The surface covered by this nanobody was a patch of human calsequestrin-2, the calcium-storage protein of heart muscle. There, lysine-rich helices lay beside strands bearing hydrophobic side chains and loops bearing aspartates.

Target sequence: LNFPTYDGKDRVVSLSEKNFKQVLKKYDLLCLYYHEPVSSDKVTQKQFQLKEIVLELVAQVLEHKAIGFVMVDAKKEAKLAKKLGFDEEGSLYILKGDRTIEFDGEFAADVLVEFLLDLIEDPVEIISSKLEVQAFERIEDYIKLIGFFKSEDSEYYKAFEEAAEHFQPYIKFFATFDKGVAKKLSLKMNEVDFYEPFMDEPIAIPNKPYTEEELVEFVKEHQRPTLRRLRPEEMFETWEDDLNGIHIVAFAEKSDPDGYEFLEILKQVARDNTDNPDLSILWIDPDDFPLLVAYWEKTFKIDLFRPQIGVVNVTDADSVWMEIPDDDDLPTAEELEDWIEDVLSGKIN

Starting nanobody: QVQLQESGGGLVQAGGSLRLSCTTSGFKFSRYAFSWFRQAPGEEREFVGAISWSGGSTDYADSVKGRFTISRDNAKNTFYLQMNSLKTEDTAVYYCAASKLRYFGYTPSEYDYWGQGTQVTVSS

Modelled complex:
């Protein structure tokens, strides 16, 4: 996104007992920063001011949308926070309808704008044409689901839509009511297919038709793909989802020819090993995280703009990185698989 | 169809305990904040306590603080009022209430759904 210069107008409202009911009724979607008390400490004041500026910029960019932006001071409005059910100071909450969503991503204007724009969309995208099927098929780096239903009035579609609301905007839900689309995607009536990122073949969710609860449970059980992209809007939650105290991390800059090629090799490894529940490779495109590149290069002592794969211990951030010989000699899928097996068996730590 | 049903009321001696239950149906229990109110004869409906949608935040009227505890069990679509050290002035019809709004409030007008009430009588 190309962001304008902040124009200086105050668009973020300070919530209090006096105004919160009016504000909550005014907006269907509300972005709420539940902030720590602002102390006289210079560092804390600067951190708050930076976050306030981010929120004001996001509010400016989205001023044409029906989105409210508010702050709640954890000390001054402790009674209000208690009434609203907030329990983590410093957190950003998104109130959408009767849902409260805790934002688990980078507190950055571009990240927040995209996240909020995704949330104002319908939770399920309807596919009704061949062109839309092609667009669906091109999405490879997200978990996505697609179902075939009789109509929007189907109780099974309504269950599917309710499940989609649970995961919005992190997981992409699609539906069709068109028999031609269903035939092209090999979908039976009331069947839902689950697509793991980068896989050619979906998993048909067993025991159709489904309740909302069955769909939610299935998706929760399958949220750790064999290869997944680290995204700024969910990076905190993704990093907490380690396997046995480690992450297998691969840096591949998609826009660079060597990074692109390495990513294709990683996809092959993932496809060949998708049945291994102990394997989840976290792909990081350094172009997604410009503010973190220097920190990661220093911490891991690697060049992030070259293909890299390593193992990171989540407790102490110790890491071991595969030696990829000189310049143009990328590892083969077999060499990656051997290295991964050594990591998983404990030979490399 | 939304329903709230109180149970567990009855007669108890001062100093005793009762546990009230409010069983709910017809809505997604986990998305709502809930409250207990009470009404003595000839009195206005009075706030007793509330619990947030997450269960992480509760509040109580000063008259019951330290004696009453509200809790919720999302698996059973039920929330509770544990009343200890009961006093004769706790005698009332107790109502459970749910709000469509994502916050709990302290007045009856803030609640959309109500149970029928259960009588609690504390004898001296």
């Amino acid at each position: 996104l190309n962001f304008p210069t902040y124009d200086g107008k105050d668009r973020v409202v300070s919530l209090s007992e006096k105004n919160f009911k009016q504000v909550l009724k005014k907006y269907d979607l509300l972005c709420l920063y539940y902030h720590e008390p602002v102390s006289s400490d210079k560092v804390t004041q600067k951190q708050f001011q930076l976050k306030e500026i981010v929120l004001e910029l996001v509010a400016q960019v989205l001023e044409h949308k029906a989105i409210g932006f508010v702050m709640v001071d954890a000390k001054k409005e402790a009674k209000l926070a208690k009434k609203l059910g907030f329990d983590e100071e410093g957190s950003l909450y998104i109130l959408k309808g009767d849902r409260t969503i805790e934002f688990d991503g980078e507190f950055a204007a571009d990240v927040l704008v995209e996240f909020l724009l995704d949330l104002i969309e319908d939770p399920v995208e309807i596919i009704s044409s061949k062109l839309e099927v092609q667009a669906f098929e091109r999405i490879e780096d997200y978990i996505k689901l697609i179902g075939f239903f009789k109509s929007e009035d189907s109780e099974y579609y309504k269950a599917f839509e309710e499940a989609a609301e649970h995961f919005q905007p992190y997981i992409k839900f699609f539906a069709t009511f068109d028999k031609g689309v269903a035939k092209k995607l090999s979908l039976k009536m009331n069947e839902v297919d689950f697509y793991e990122p980068f896989m050619d073949e979906p998993i048909a969710i067993p025991n159709k038709p489904y309740t909302e609860e069955e769909l939610v449970e299935f998706v929760k059980e399958h949220q750790r793909p064999t290869l997944r992209r680290l995204r700024p809007e969910e990076m905190f939650e993704t990093w907490e989802d380690d396997l046995n105290g480690i992450h297998i991390v691969a840096f591949a800059e998609k826009s660079d020819p060597d990074g692109y090629e390495f990513l294709e090799i990683l996809k092959q490894v993932a496809r060949d090993n998708t049945d291994n529940p102990d394997l989840s490779i976290l792909w990081i495109d350094p172009d997604d995280f410009p503010l973190l590149v220097a920190y990661w290069e220093k911490t891991f002592k690697i060049d992030l703009f070259r293909p890299q794969i390593g193992v990171v211990n989540v407790t102490d951030a110790d890491s071991v990185w595969m030696e990829i010989p000189d310049d143009d000699d990328l590892p083969t899928a077999e060499e990656l698989e051997d290295w991964i097996e050594d990591v998983l068996s404990g030979k490399i730590n | 169809q939304v329903q709230l049903q109180e149970s567990g009321g009855g007669l108890v001696q001062a100093g005793g305990s009762l546990r009230l239950s409010c069983t709910t149906s017809g809505f997604k229990f986990s998305r709502y904040a809930f409250s207990w109110f009470r009404q003595a004869p000839g009195e206005e409906r009075e706030f007793v306590g509330a619990i947030s949608w997450s269960g992480g935040s509760t509040d109580y009227a000063d008259s019951v603080k330290g004696r009453f505890t509200i809790s919720r069990d999302n698996a059973k679509n039920t929330f509770y009022l544990q009343m200890n050290s009961l006093k004769t002035e706790d005698t009332a019809v107790y109502y459970c209430a749910a709000s469509k709004l994502r916050y709990f409030g302290y007045t009856p007008s803030e609640y959309d759904y109500w149970g029928q009430g259960t009588q609690v009588t504390v004898s001296s």

Every structure and every effect on binding came from a model's prediction and assessment of the interface, and none was measured. Residues were numbered sequentially along each chain, without an antibody numbering scheme. The starting nanobody could not be placed reliably on the target.

Round 1 put glutamate in place of Asp59 in the binder's CDR2, and predicted binding was unchanged, remaining poor. The change lengthened the side chain and kept its charge. Neither version had a dependable pose from which to read contacts, and the starting design was kept.

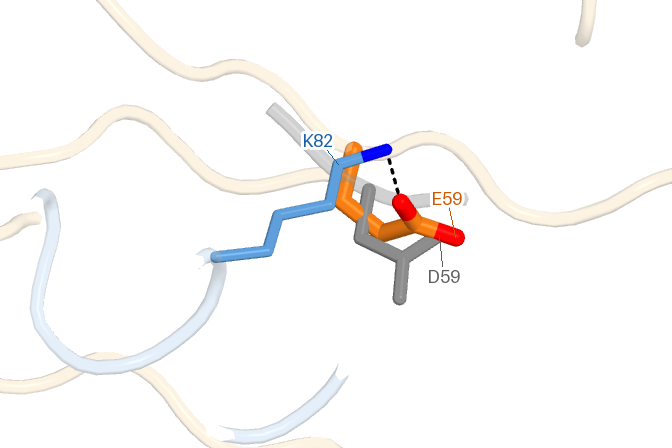
Glutamate (orange) in place of Asp59 (gray), with target Lys82 in blue. Throughout, dashed lines are the polar contacts of just the one model drawn; a bond that most other predictions lack is treated as absent in the text.

Round 2 tried aspartate in place of Gly105 in CDR3, with a large positive predicted effect. The nanobody now took up a well-defined pose, in which Asp105 formed a salt bridge with target Lys21. Glycine had offered no side chain, so the carboxylate probably supplied an anchor on this positively charged surface. This became the best design so far.

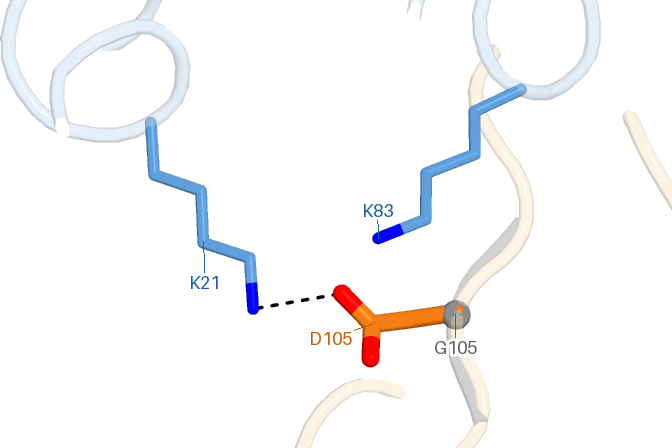
Aspartate in place of Gly105, with target Lys21 and Lys83.

In round 3, CDR3 received proline in place of Lys100 and tyrosine in place of Leu101, and predicted binding was probably reduced. Lys100 had only grazed target Asp98, and proline made no lasting contact. Tyr101 rested against target Lys25, which leucine had not done, while binder Ser57 and Asp59 gained contacts with target Lys82. Proline may have constrained the loop unfavorably, but it was not tested alone. Neither change was kept.

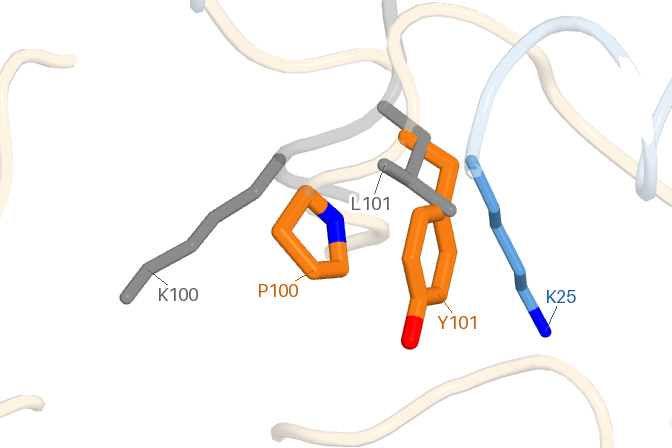
Tyrosine in place of Leu101 and proline in place of Lys100, with target Lys25.

Round 4 combined glutamate in place of framework Ala61 with tyrosine in place of Leu101. Predicted binding was essentially unchanged. Position 61 stayed out of the interface, Tyr101 again lay against target Lys25, and binder Ser57 gained a hydrogen bond to the backbone of target Lys82. The added contacts brought no evident benefit, and the pair was dropped.

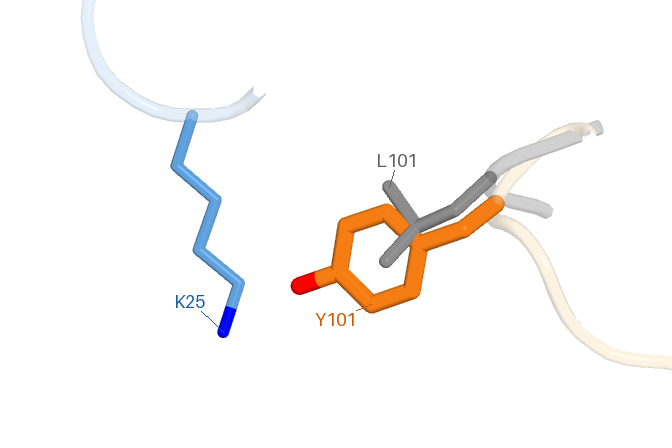
Tyrosine in place of Leu101, with target Lys25.

Round 5 tested tyrosine in place of Leu101 by itself, and the predicted effect was neutral. This time the ring, like the leucine before it, had no consistent partner, although neighboring Arg102 gained a hydrogen bond to target Thr100. The tyrosine's contact with target Lys25 therefore looked marginal. The round 2 design remained the best so far.

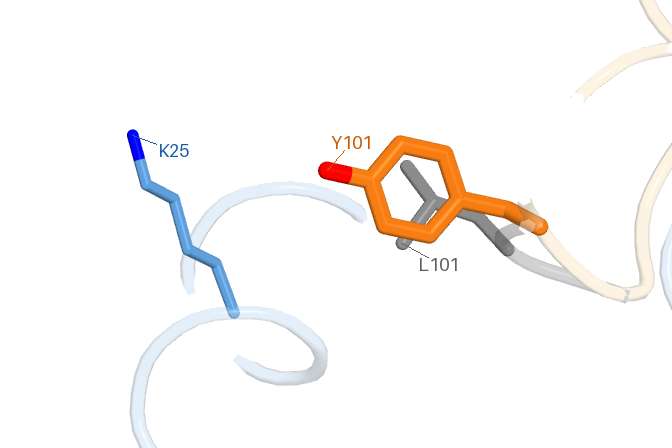
Tyrosine in place of Leu101 as a single change, with target Lys25.

Round 6 placed asparagine in place of Ser54 and serine in place of Gly55 in CDR2, leaving predicted binding about unchanged. Asn54 hydrogen-bonded to the backbone of target Gly85 just as serine had, suggesting that either small polar residue could serve. Position 55 made no regular contact in either form, and binder Ser57 again reached the backbone of target Lys82. The changes were set aside.

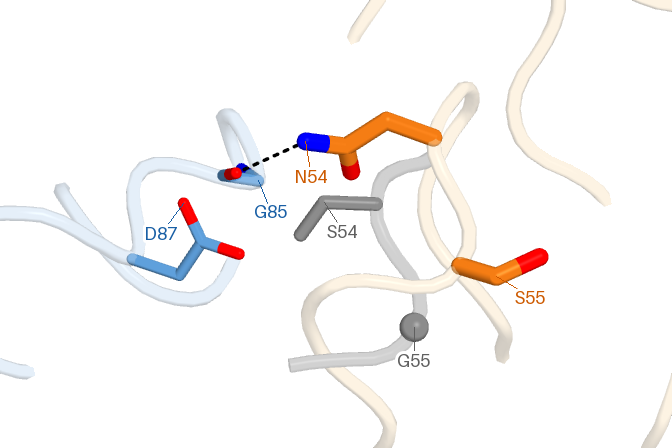
Asparagine in place of Ser54 and serine in place of Gly55, with target Gly85 and Asp87.

Round 7 brought leucine in place of Phe29 and tyrosine in place of Ser30, both in CDR1, along with tyrosine in place of Leu101. Predicted binding was reduced. Neither CDR1 position engaged the target before or after. Tyr101 met target Lys25, and binder Ser57 and Arg102 gained hydrogen bonds to target Lys82 and Thr100, respectively. The contacts did not explain the loss, and the set was discarded.

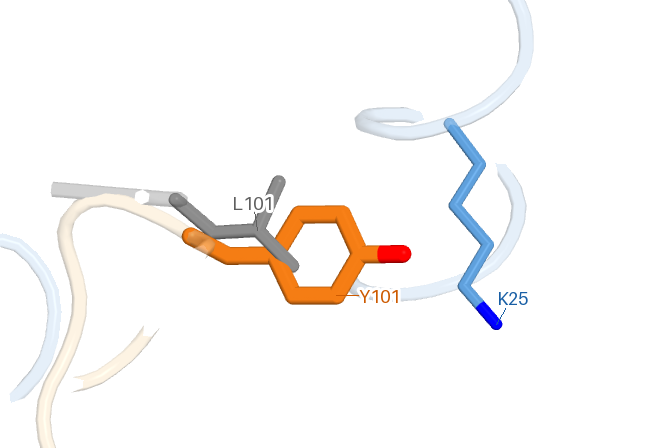
Tyrosine in place of Leu101, shown with target Lys25.

Round 8 used leucine in place of Phe29, arginine in place of Ala98 and tyrosine in place of Leu101, and predicted binding improved. Binder positions 29 and 98 held no contact with the target in either design. Tyr101 lay against target Lys25, binder Ser57 bonded to the backbone of target Lys82, and binder Tyr32 gained a hydrogen bond to target Asp98. Arginine at the base of CDR3 may have adjusted the surrounding loops, though its contribution was not isolated. All three changes were carried forward.

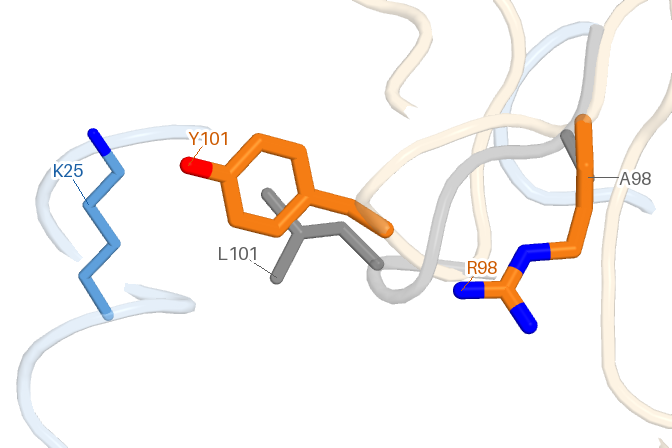
Tyrosine in place of Leu101 and arginine in place of Ala98, with target Lys25.

Round 9 introduced histidine in place of Arg31, glutamate in place of Ser57, glutamine in place of Arg102 and valine in place of Phe104. The predicted effect was strongly negative, and the pose became unreliable. Arg31 had formed a salt bridge with target Asp98, despite lying near the like charge of target Arg99. Ser57 had bonded to the target backbone at Lys82, and Arg102 at Gly97 and Arg99. Phe104 had lain across target Lys82 and Lys83, with a main-chain hydrogen bond to the latter. Losing charge pairing and aromatic bulk together could account for the result, but no single change could be blamed. None was kept.

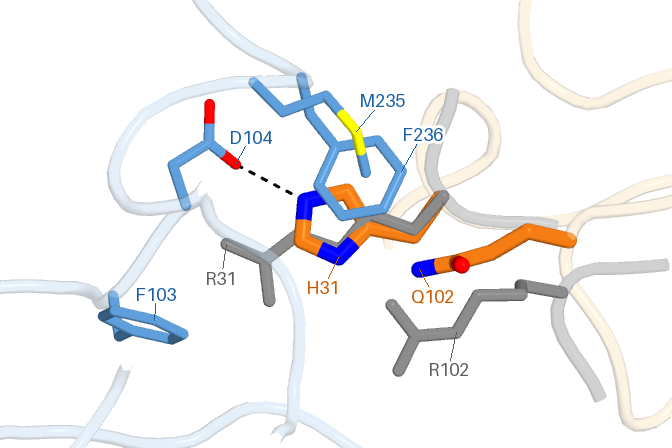
Glutamine in place of Arg102 and histidine in place of Arg31, with the earlier binder overlaid on the new pose and target Phe103, Asp104, Met235 and Phe236 drawn.

Round 10 put lysine in place of Tyr32, serine in place of Trp53, methionine in place of Asp105, and tryptophan in place of both Thr58 and Glu110. Predicted binding was greatly reduced, with no trustworthy pose. Asp105 had paired with target Lys21 and Lys83, and Glu110 with the same Lys21, salt bridges that uncharged replacements could not make. Tyr32 had bonded to target Asp98, while Thr58 had only brushed target Lys82. Trp53 had covered target Phe86 and Thr100 and bonded to the backbone of target Leu84. Given round 2, the loss of Asp105 was a likely contributor. The round 8 design stood.

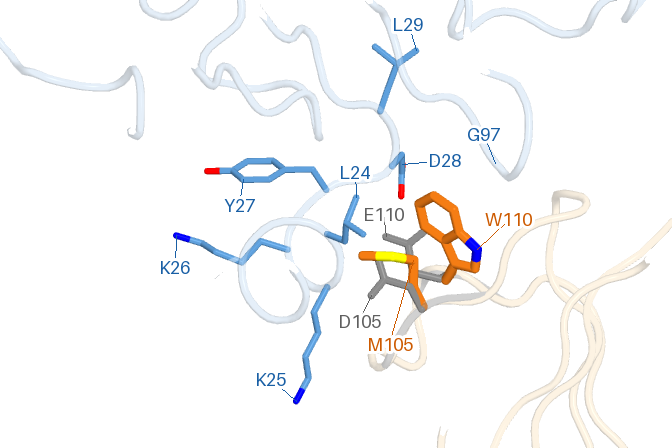
Methionine in place of Asp105 and tryptophan in place of Glu110, with the earlier binder overlaid on the new pose and target Leu24 to Leu29 and Gly97 drawn.

Round 11 combined aspartate in place of Ser30, serine in place of Gly56, threonine in place of Ser57, valine in place of Arg98 and arginine in place of Lys100. Predicted binding improved slightly. Gly56 had scarcely reached target Asp87, whereas serine sat against it and formed a hydrogen bond. Thr57 kept the contacts with target Lys82 and, being a methyl group larger, also touched target Gly85. The other three positions stayed out of contact. A closer fit of CDR2 was thus a plausible, unproven cause, and all five changes entered the best design so far.

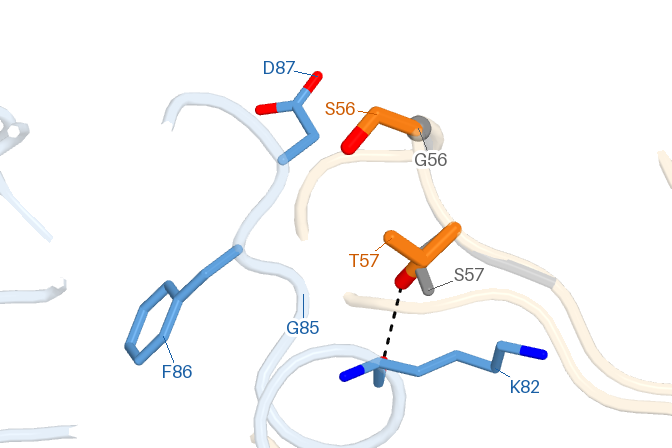
Threonine in place of Ser57 and serine in place of Gly56, with target Lys82, Gly85, Phe86 and Asp87.

In round 12, arginine in place of Lys28, threonine in place of Val98 and lysine in place of Arg100 left predicted binding roughly unchanged. Arg28 preserved the lysine's salt bridge with target Glu212 and added a hydrogen bond to target His166, while binder Arg31 paired with target Glu165. Binder positions 98 and 100 still had no partners. Binder Trp53 parted from target Phe86, and Tyr101 from target Lys25, so gains and losses may have balanced. The changes were not retained.

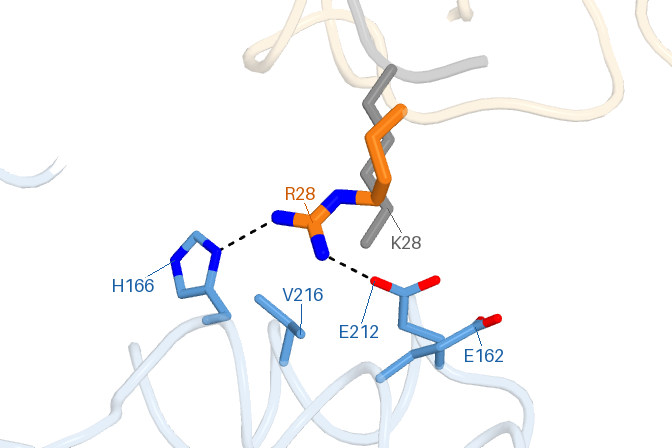
Arginine in place of Lys28, with target Glu162, His166, Glu212 and Val216.

Round 13 joined threonine in place of Val98 and lysine in place of Arg100 with tryptophan in place of Tyr101. The predicted effect was about neutral. None of the new residues held a contact, so the larger ring did not inherit the tyrosine's place on target Lys25. Binder Arg31 again reached target Glu165, while Trp53 and Ser56 lost their packing against target Phe86 and Asp87, respectively. Position 101 appeared tolerant, and the round 11 design was kept.

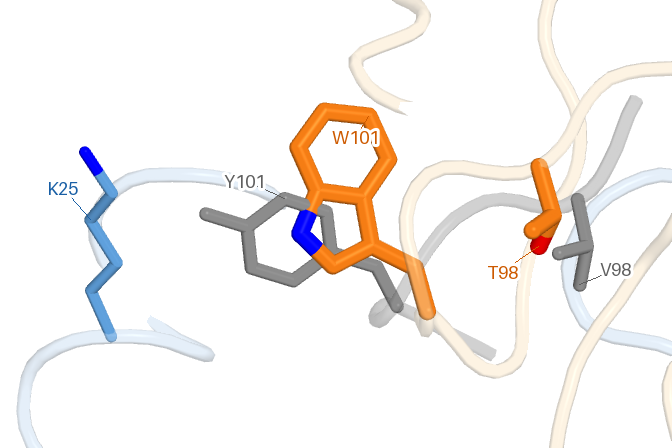
Tryptophan in place of Tyr101 and threonine in place of Val98, with target Lys25.

Round 14 tried aspartate in place of Tyr103 in CDR3, and predicted binding was sharply reduced. The tyrosine had nestled among target Phe20, Lys21, Leu24, Lys83 and Leu84, and without it the pose was uncertain. Despite the nearby lysines, this spot seemed to need a large ring against its nonpolar groups. A short carboxylate would fill it poorly and be costly to remove from water. Tyrosine stayed.

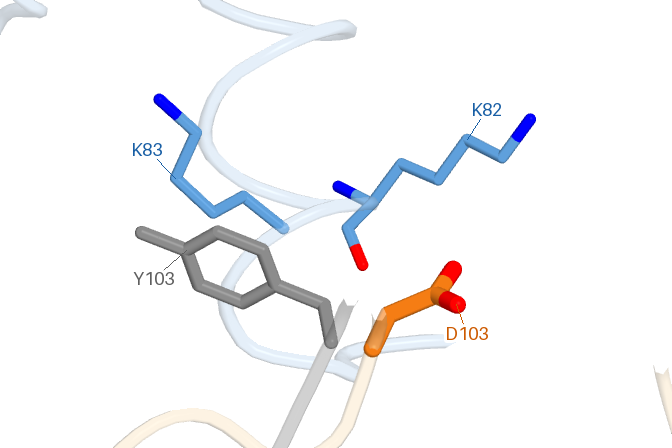
Aspartate in place of Tyr103, with the earlier binder overlaid on the new pose and target Lys82 and Lys83 drawn.

With lysine in place of Val98, round 15 gave a positive predicted effect. Neither residue engaged the target directly. Binder Arg102 gained a hydrogen bond to the backbone of target Arg99, while Trp53 and Tyr101 came away from target Phe86 and Lys25. The same shifts had occurred in round 12 without benefit, so they did not explain the gain. An indirect effect on CDR3 was possible, but positive charge was not established as the cause, since round 11 had removed an arginine here within a slightly favorable set. Lys98 was carried forward.

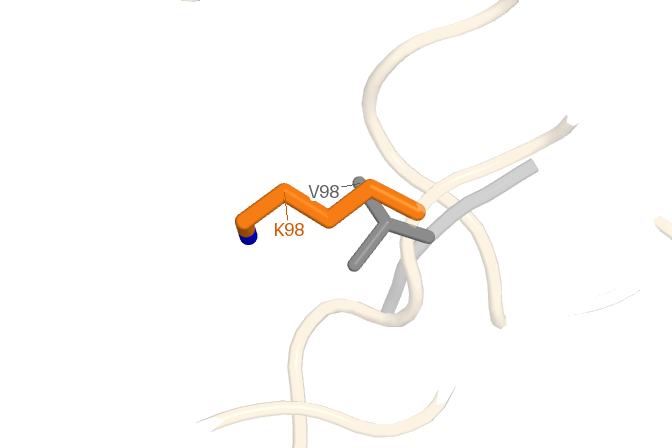
Lysine in place of Val98, with no target residue near enough to be drawn.

Round 16 put methionine in place of Arg102, and predicted binding was effectively unchanged. Arginine had lain against target Leu95 and hydrogen-bonded to target Thr100 and the backbone at Gly97 and Arg99. Methionine instead settled against target Leu84 and Phe86. Binder Trp53 gained contact with target Tyr93, and binder Tyr106 lost contact with target Lys79. Nonpolar packing apparently made up for the hydrogen bonds, and the change was not adopted.

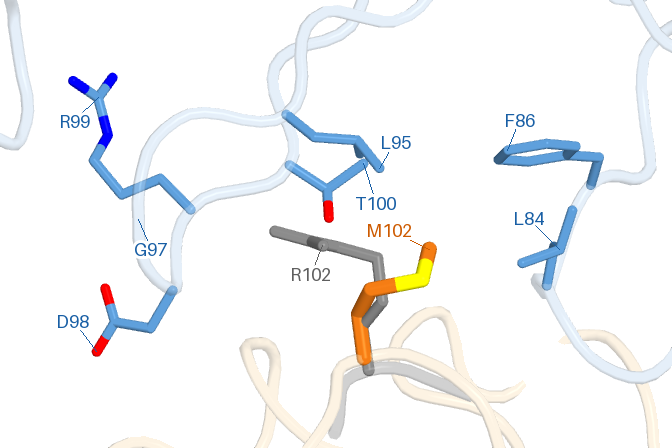
Methionine in place of Arg102, with target Leu84, Phe86, Leu95 and Gly97 to Thr100.

The best design overall came from round 15, with a confidently modelled interface and predicted binding greatly improved over the start. It carried Leu29, Asp30, Ser56, Thr57, Lys98, Arg100, Tyr101 and Asp105 as its changes.

Final nanobody: QVQLQESGGGLVQAGGSLRLSCTTSGFKLDRYAFSWFRQAPGEEREFVGAISWSGSTTDYADSVKGRFTISRDNAKNTFYLQMNSLKTEDTAVYYCAKSRYRYFDYTPSEYDYWGQGTQVTVSS

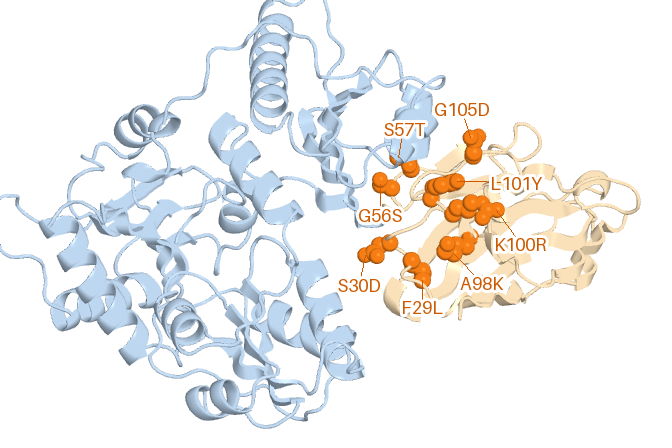
The whole final complex, with the target in pale blue, the binder in pale orange and side chains that differ from the start as orange spheres.

Above all, the predictions favored a CDR3 with an aromatic residue at 103, set among target Phe20, Leu24 and Leu84, and an acid at 105 facing target Lys21 and Lys83. Binder Glu110 also paired with that Lys21, and the rings of Phe104 and Tyr106 lay along target Lys79, Lys82 and Lys83. In CDR2, the favored design used Trp53 and small polar residues at 54, 56 and 57 to hydrogen-bond along the target from Lys82 to Asp87. In CDR1, Arg31 and Tyr32 met target Asp98, and a basic residue at 28 met target Glu212. Lysine was preferred to valine at binder position 98, while 101 accepted several bulky residues and 102 took arginine or methionine. The predictions argued against aspartate at 103, against stripping several interface charges and rings at once, and tentatively against proline at 100.